A tyrosine sits on a loop of the target, a DUF3006 domain-containing protein, just beyond a strand that ends in a pair of glutamates. The binder is a nanobody modelled against that loop and the nearby strands. Every structure and outcome here comes from computation, and none has been confirmed by experiment.

Target: METYRVLRIEEQLYGCEELPEGQPVLCDVLLENAAGERRVLPYPDAELTALDINEGDTIALTDHKLSKVK

Starting nanobody, numbered sequentially along the chain: EVQLVESGGGVVQPGGSLRLSCAASGFIFEYYSMYWYRQAAGIERELIASISIIGVTYYVDSVKGRFTISRDNSENTMYLQMNSLRAEDTGLYYCARPAGSGRRRGAADFYWGQGTLVTVSS

The two are predicted to dock like this:
């Protein structure tokens, strides 16, 4: 298990008018670990909302799933 | 304050090329996706290309294969290489950055540059 701070959450295709019907809205989640290493994780917006994950939060990533630590 | 300054517009013949630049300041450039829009006379601004935080690109069908968006995070600059230009590409070209969180709670909202004019005429 590795922990990260959430630096930015952006909806993919934010300015696009042609979104595919029936597909989930994905976000790019910019993460930074304690060593300062950054990665971007695509993640469904609905799941981020359900987990109450926001910019500034600390999260854990296990088996491609996010969970809020504090 | 967020500032976006476009440059590189001009007059070219059909089939010609131009390279647009968008110089950004007032924010951490590498944290944001960036967008090119254009506006022809009498119509609304339209998205033409975007580039994500990690460099993943998107193009509308009308410019695919002709336009290339890129970014240089060390220079805080986004580019649009426009090749095989057509008369219908004429318009005012704007760079844009998502305003606020970048998560849509309604219509998409942006900070805008002033625009750079591209004229394609024979």
């Amino acid at each position: 298990m590795e922990t990260y701070r959430v630096l930015r959450i952006e909806e993919q295709l934010y300015g696009c008018e042609e979104l595919p019907e029936g597909q989930p809205v994905l976000c790019d989640v910019l993460l930074e670990n304690a060593a300062g290493e950054r990665r971007v994780l695509p993640y469904p917006d609905a799941e981020l909302t359900a987990l109450d994950i926001n910019e500034g939060d600390t999260i854990a990533l296990t088996d491609h799933k996010l969970s809020k630590v504090k | 304050e967020v500032q976006l300054v476009e440059s590189g517009g001009g007059v070219v013949q059909p089939g010609g090329s131009l390279r647009l630049s968008c110089a950004a300041s007032g924010f951490i450039f590498e944290y944001y996706s960036m967008y090119w829009y254009r506006q022809a006379a009498g119509i609304e601004r339209e998205l033409i290309a975007s580039i994500s935080i990690i460099g993943v690109t998107y193009y509308v069908d009308s410019v695919k294969g002709r336009f290339t968006i890129s970014r240089d995070n060390s220079e805080n600059t986004m580019y649009l290489q426009m090749n095989s230009l057509r008369a219908e590409d004429t318009g005012l070209y704007y760079c844009a950055r998502p305003a606020g969180s970048g998560r849509r709670r309604g219509a998409a909202d942006f900070y805008w540059g002033q625009g750079t004019l591209v004229t394609v005429s024979s």

At the outset, binder Y35, P98, R104, A108 and F110 gather around that tyrosine, target Y14. CDR1 lies against target L7, R8, E10, L30 and R38, while CDR2 meets target E10, L13, C16 and V40. CDR3 runs along the strand and reaches target D45 and T49 on a helix. Each step mutates the parent, the best nanobody so far.

Step 1 makes G100->D in CDR3, where the glycine backbone hydrogen-bonds to target R8. Predicted affinity rises relative to the parent, and the mutation is kept. D100 preserves that bond, binder A99 adds a backbone bond to R8, and binder R103 bonds to the backbone of target D45. No salt bridge to R8 appears, so the gain may come from restraining a flexible loop.

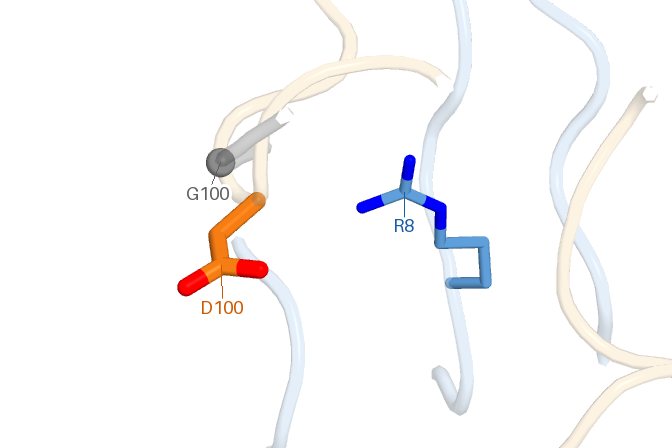
G100->D beside target R8, with the old residue in gray, the new one in orange and the target's residues in blue. Only one of the repeated predictions is pictured each time, with dashes for its possible hydrogen bonds; the text goes by what most predictions agree on, which may be fewer bonds.

Step 2 pairs Y32->H in CDR1 with R104->A in CDR3. Y32 rests on target R8, while R104 forms a salt bridge with target E11 and bonds to the backbone of L13 and Y14. This variant is expected to bind less tightly than the parent and is dropped. H32 hydrogen-bonds to R8, and A104 keeps a backbone bond to E11 and contact with Y14. Losing the arginine's polar contacts may hurt, but either mutation could be responsible.

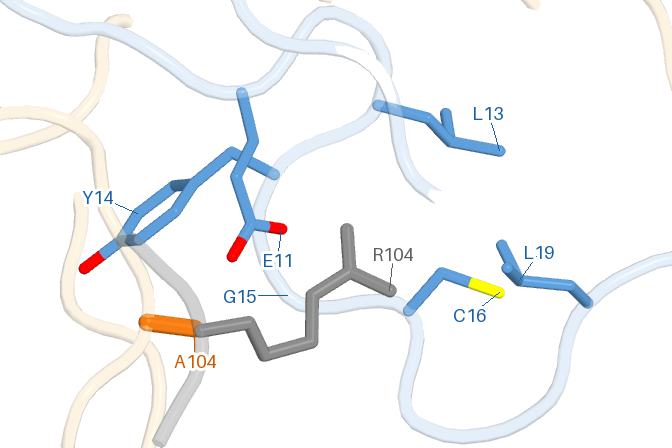
R104->A with target E11, L13, Y14 and neighbouring residues.

Step 3 combines D100->Q, at the backbone contact with target R8, and R104->V, at the arginine spanning target E11, L13 and Y14. The modelled complex forms less readily, and the parent stays. Both new residues merely graze the target, and binder A99 loses its bond to R8, suggesting a more loosely seated CDR3.

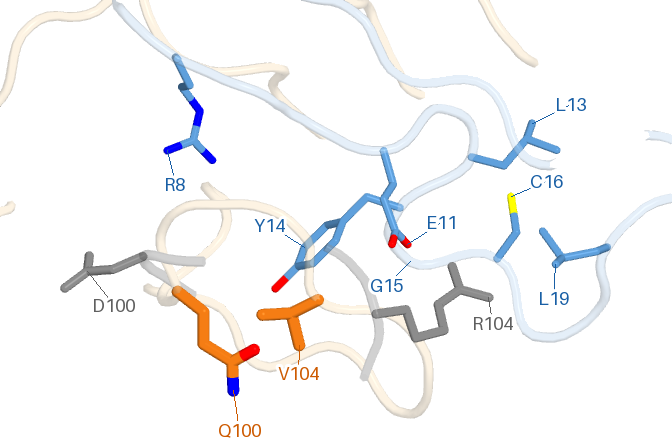
R104->V and D100->Q with target R8, E11 and the loop around Y14.

Step 4 tries Y32->H by itself, changing the ring that lies against target R8. The mutation weakens predicted binding and is set aside. Histidine trades packing for a hydrogen bond to R8, and the bonds gained in step 1 disappear. The broader tyrosine ring probably makes a better platform for arginine, and this mutation could account for some or all of the loss in step 2.

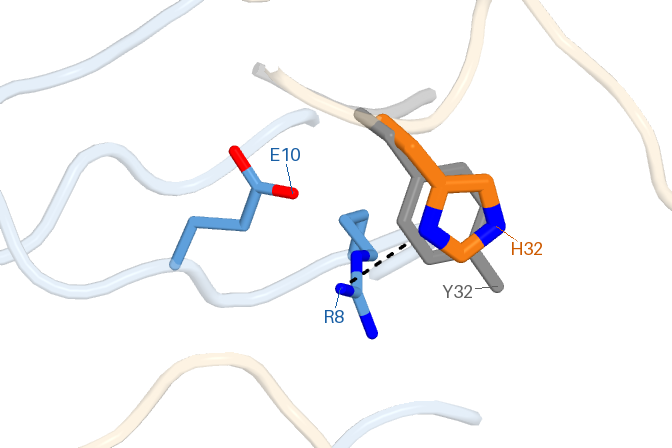
Y32->H beside target R8 and E10.

Step 5 brings I54->S in CDR2 and P98->R in CDR3. The isoleucine touches target V40, and the proline touches target E10 and Y14. Computed affinity increases greatly over the parent, and both mutations are carried forward. S54 still meets V40 and hydrogen-bonds to target D28 through backbone and side chain. R98 lies along E10 and forms a salt bridge with target E11, while binder Y35 gains a bond to E10. Both mutations give acidic groups a polar partner, a plausible source of the gain, though their shares cannot be separated.

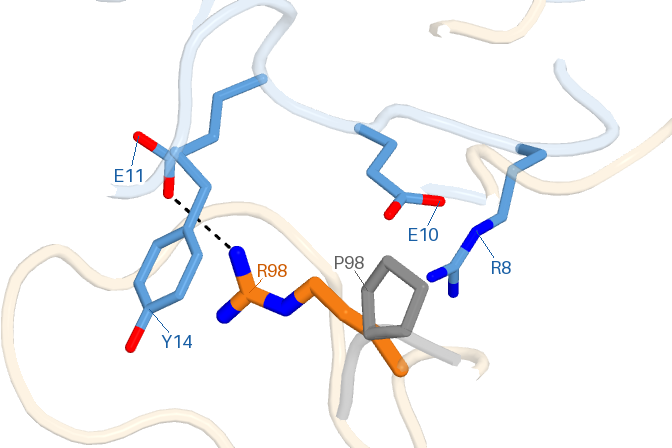
P98->R among target R8, E10, E11 and Y14.

Step 6 makes S52->N in CDR2, where serine fits against target Q12 and hydrogen-bonds to target D28. Taken alone, this variant is predicted to bind far less tightly than the parent, which stays. Asparagine still bonds to D28, but the Q12 contact goes, along with the bonds from binder I53 to D28 and binder Y35 to target E10. The larger amide seems to push its neighbours out of position.

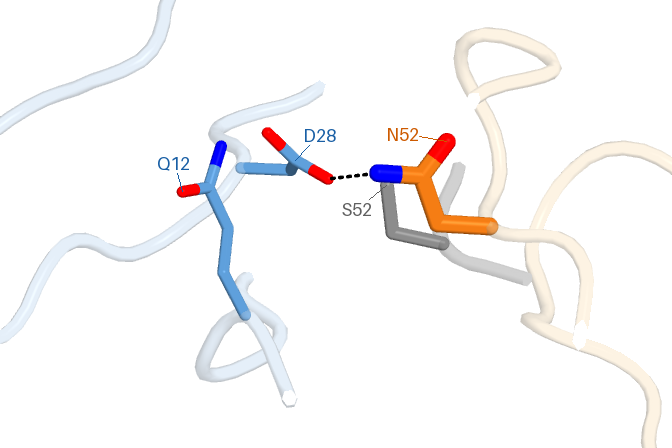
S52->N beside target Q12 and D28.

Step 7 tests R104->L and F110->W in CDR3. In this parent R104 only brushes target E11, and F110 sits against target Y14. The complex is predicted to form about as readily, so the parent is retained. L104 makes glancing contacts and W110 keeps hold of Y14. Apparently another aromatic can serve at 110, and this parent depends little on the arginine at 104.

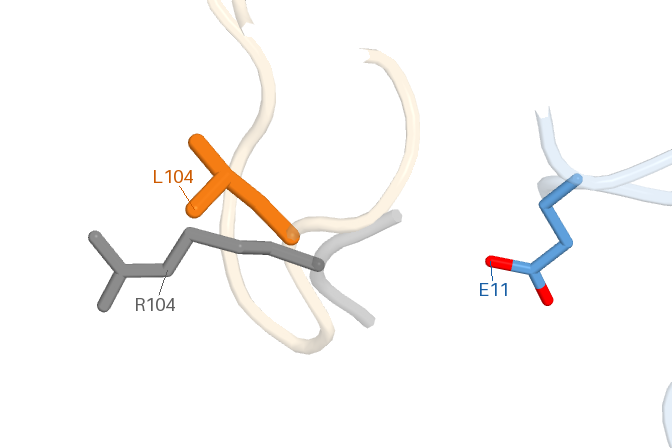
R104->L near target E11.

Step 8 joins Y32->K with S101->Q. Y32 supports target R8, while S101 in CDR3 skims target R8, I9 and E55. The pair sharply weakens modelled binding and is discarded. K32 gains a salt bridge with target E10 but puts its positive charge close to R8, and binder Y31 lets go of target R38. Q101 makes a backbone bond to R8. Repulsion and the missing ring are likely costs, although the glutamine may contribute.

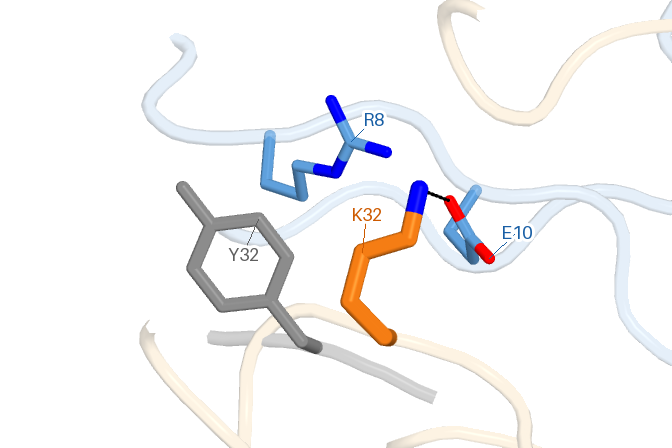
Y32->K with target R8 and E10.

Step 9 changes CDR2 with S50->H and I53->N. S50 has no lasting target contact, whereas binder I53 lies on target D28 and V40 and bonds to D28 through its backbone. Predicted affinity falls far below the parent's, and neither is kept. N53 shifts to target L30, H50 hardly reaches target L13, and binder S52 and V56 leave target Q12. Either lost hydrophobic packing or added bulk at 50 could displace the loop.

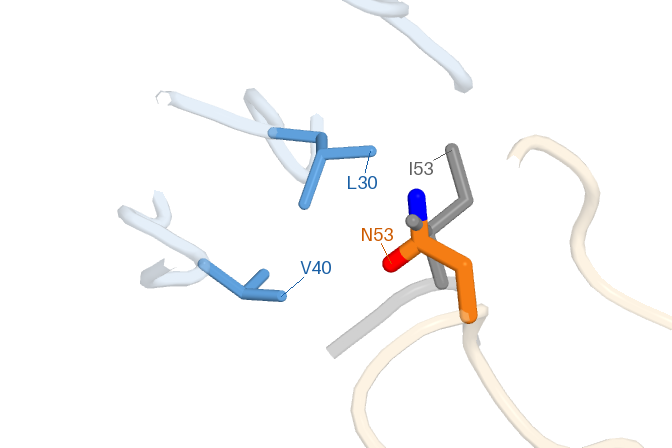
I53->N with target L30 and V40, the old binder superimposed on the new pose.

Step 10 combines I53->D, at the contact with target D28 and V40, and S101->W, at the light contact with target R8, I9 and E55. Together they are expected to bind far less tightly than the parent, which stands. The complex cannot be placed reliably, so no new contacts can be read. An aspartate near D28 might be repelled, and tryptophan might crowd the strand, but both ideas are conjecture.

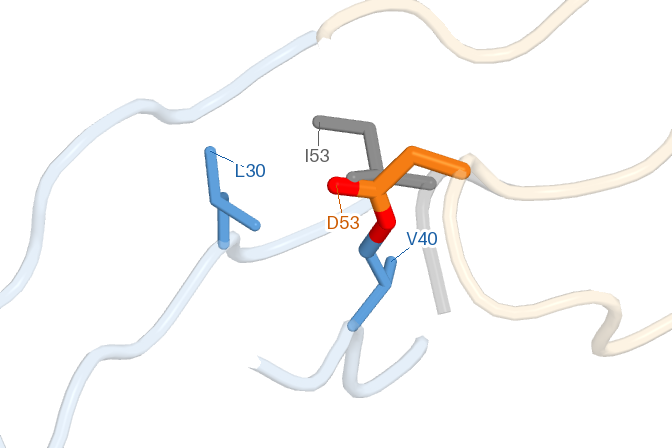
I53->D with target L30 and V40, the old binder overlaid on the new pose.

Step 11 makes S33->A in CDR1 and G55->D in CDR2. S33 touches target E10 and bonds to it through the backbone, while G55 has no regular partner. The computed complex forms about as readily, and the parent is unchanged. Alanine reproduces the serine's contacts and D55 stays clear of the target, so the hydroxyl at 33 looks dispensable here.

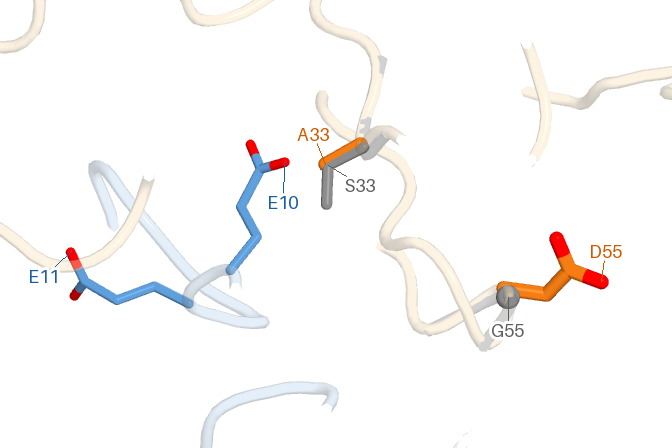
S33->A and G55->D with target E10 and E11.

Step 12 makes I53->L, exchanging the binder residue on target D28 and V40 for its isomer. This weakens predicted binding and is not kept. Leucine covers both residues and also reaches target E10, but the backbone bond to D28 is lost. Hydrophobicity alone seems insufficient, and isoleucine's branch close to the main chain may help position that bond.

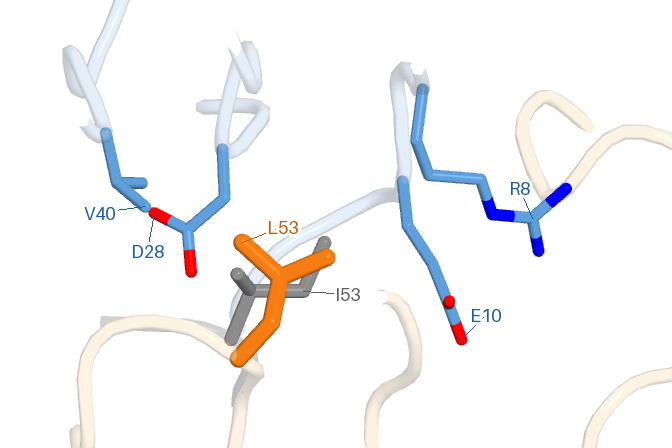
I53->L among target R8, E10, D28 and V40.

Step 13 pairs Y58->M in CDR2 with R98->N. Y58 covers target G15 and C16, and R98 lies on target E10 while pairing with E11. Modelled affinity decreases, so the parent remains. Methionine settles on target L13 and C16. N98 hydrogen-bonds to E10, leaving binder R104 to form a salt bridge with E11. Losing length and charge at 98 may be the cost, but so may losing the flat ring at 58.

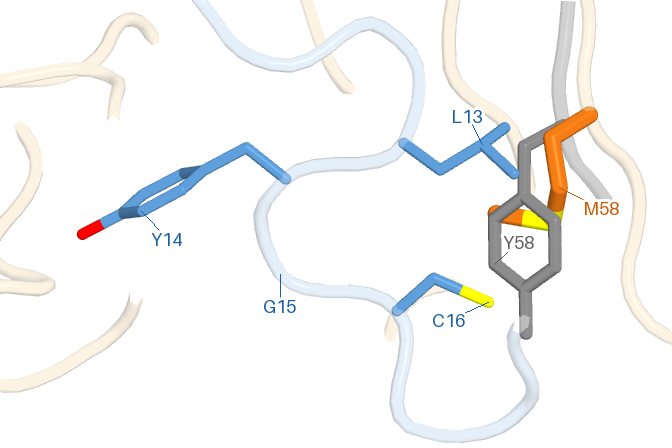
Y58->M beside target L13, Y14, G15 and C16.

Step 14 makes G102->E in CDR3, where glycine pairs backbone to backbone with target E11. On its own, this variant is predicted to bind less tightly than the parent and is dropped. E102 loses the bond and finds no stable replacement. Glycine may permit a backbone shape that glutamate resists, and another carboxylate is probably unwelcome near this acidic stretch.

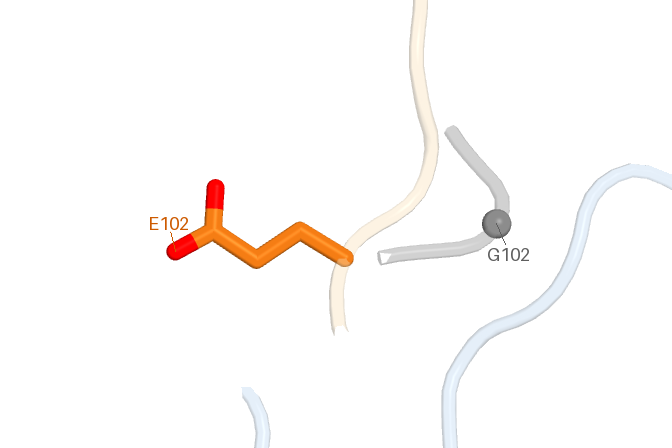
G102->E with the old binder laid over the new pose and no target residue near enough to draw.

Step 15 combines Y31->W in CDR1 with G106->D in CDR3. Y31 lies across target L7, L30 and R38 and hydrogen-bonds to R38, while the G106 backbone bonds to target Y14. With these mutations the modelled complex forms more readily, and both enter the parent. W31 covers the same patch without the hydrogen bond, and D106 has no consistent target contact. Binder R98 now touches Y14, R104 touches target E11, and the S101 backbone bonds to target R8. The larger ring may bury the leucines better, or the aspartate may reshape CDR3.

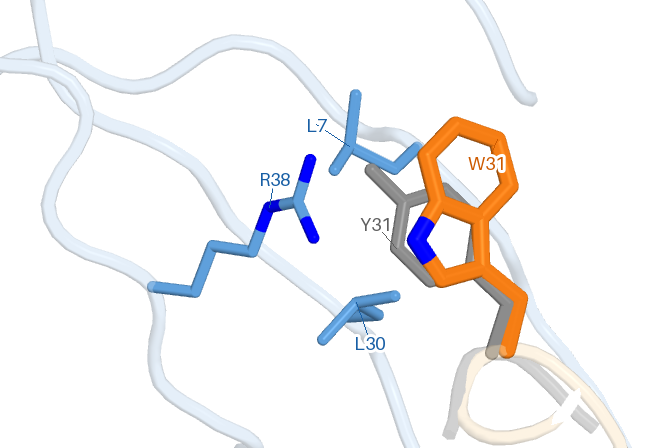
Y31->W against target L7, L30 and R38.

Step 16 makes F110->P, replacing a CDR3 ring that rests on target Y14. The mutation greatly weakens computed binding and is rejected. Proline has no steady hold on the target, binder Y35 loses its bond to target E10, and binder Y58 leaves target G15. Since tryptophan is tolerated in step 7, an aromatic partner for Y14 probably matters, though proline may also distort the backbone.

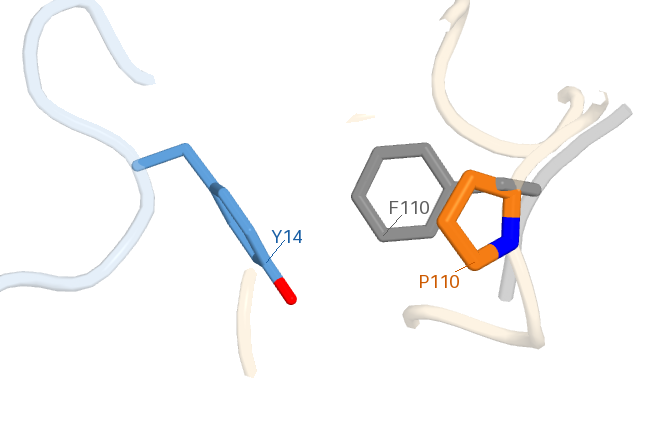
F110->P beside target Y14.

Step 17 makes R98->G, at the side chain now lying against target E10 and Y14. Predicted affinity drops steeply relative to the parent, which keeps its arginine. Glycine holds neither residue, and binder Y35 again loses its bond to E10. The arginine shows no salt bridge in this parent, so the loss may reflect empty space and a floppier loop as much as missing charge.

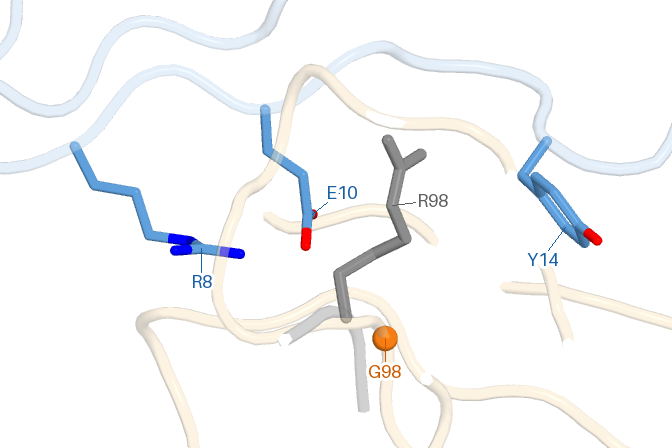
R98->G with target R8, E10 and Y14.

Step 18 pairs S52->N with S101->E. S52 contacts target Q12 and D28, and the S101 backbone bonds to target R8. The variant is expected to bind far less tightly than the parent and is discarded. N52 keeps its bond to D28, but the losses of step 6 recur, and E101 disengages from the target. The asparagine could explain the result by itself, leaving the glutamate's effect uncertain.

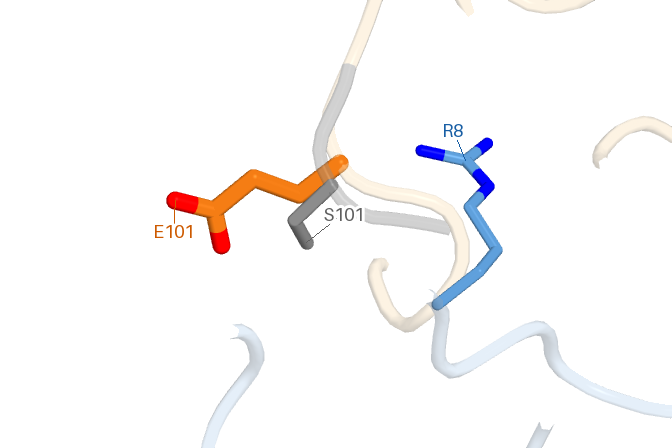
S101->E near target R8.

The best design overall comes from step 15 and carries Y31->W, I54->S, P98->R, G100->D and G106->D. It is predicted to bind far better than the starting nanobody, with a confidently modelled interface.

Final nanobody: EVQLVESGGGVVQPGGSLRLSCAASGFIFEWYSMYWYRQAAGIERELIASISISGVTYYVDSVKGRFTISRDNSENTMYLQMNSLRAEDTGLYYCARRADSGRRRDAADFYWGQGTLVTVSS

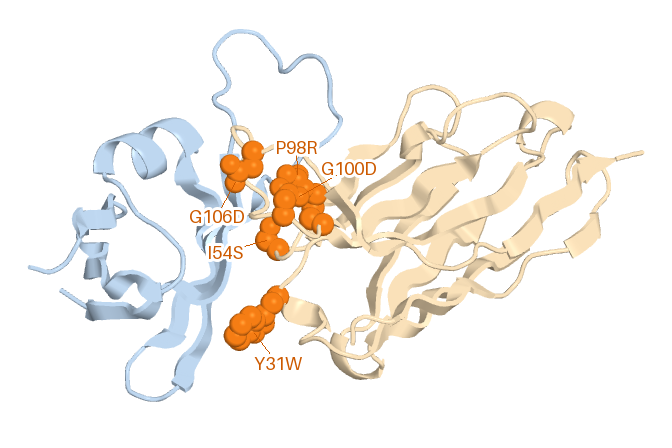
The whole final complex, with the target in pale blue, the binder in pale orange and the side chains that differ from the start as orange spheres.

The predictions favor a binder that surrounds target Y14 and offers polar partners to target E10, E11 and D28. That means an aromatic at binder position 110 and a long, positive arginine at 98. In CDR2 they favor a small serine at 52, isoleucine at 53 and serine at 54, all bonding to D28. In CDR1 they favor tyrosine at 32 against target R8 and a broad aromatic at 31 over target L7, L30 and R38. In CDR3, aspartate at 100 and glycine at 102 are preferred. The choices at 31, 54 and 106 rest on paired mutations only. Binder Y35, on target E10 and Y14, and R103, on target I9, D45 and T49, also carry the interface but are never varied.

The same predictions argue against enlarging binder position 52, replacing isoleucine at 53 even with leucine, stripping the packing side chains from 98 or 110, or putting glutamate at 102. Less directly, they also discourage a positive charge at 32, next to target R8.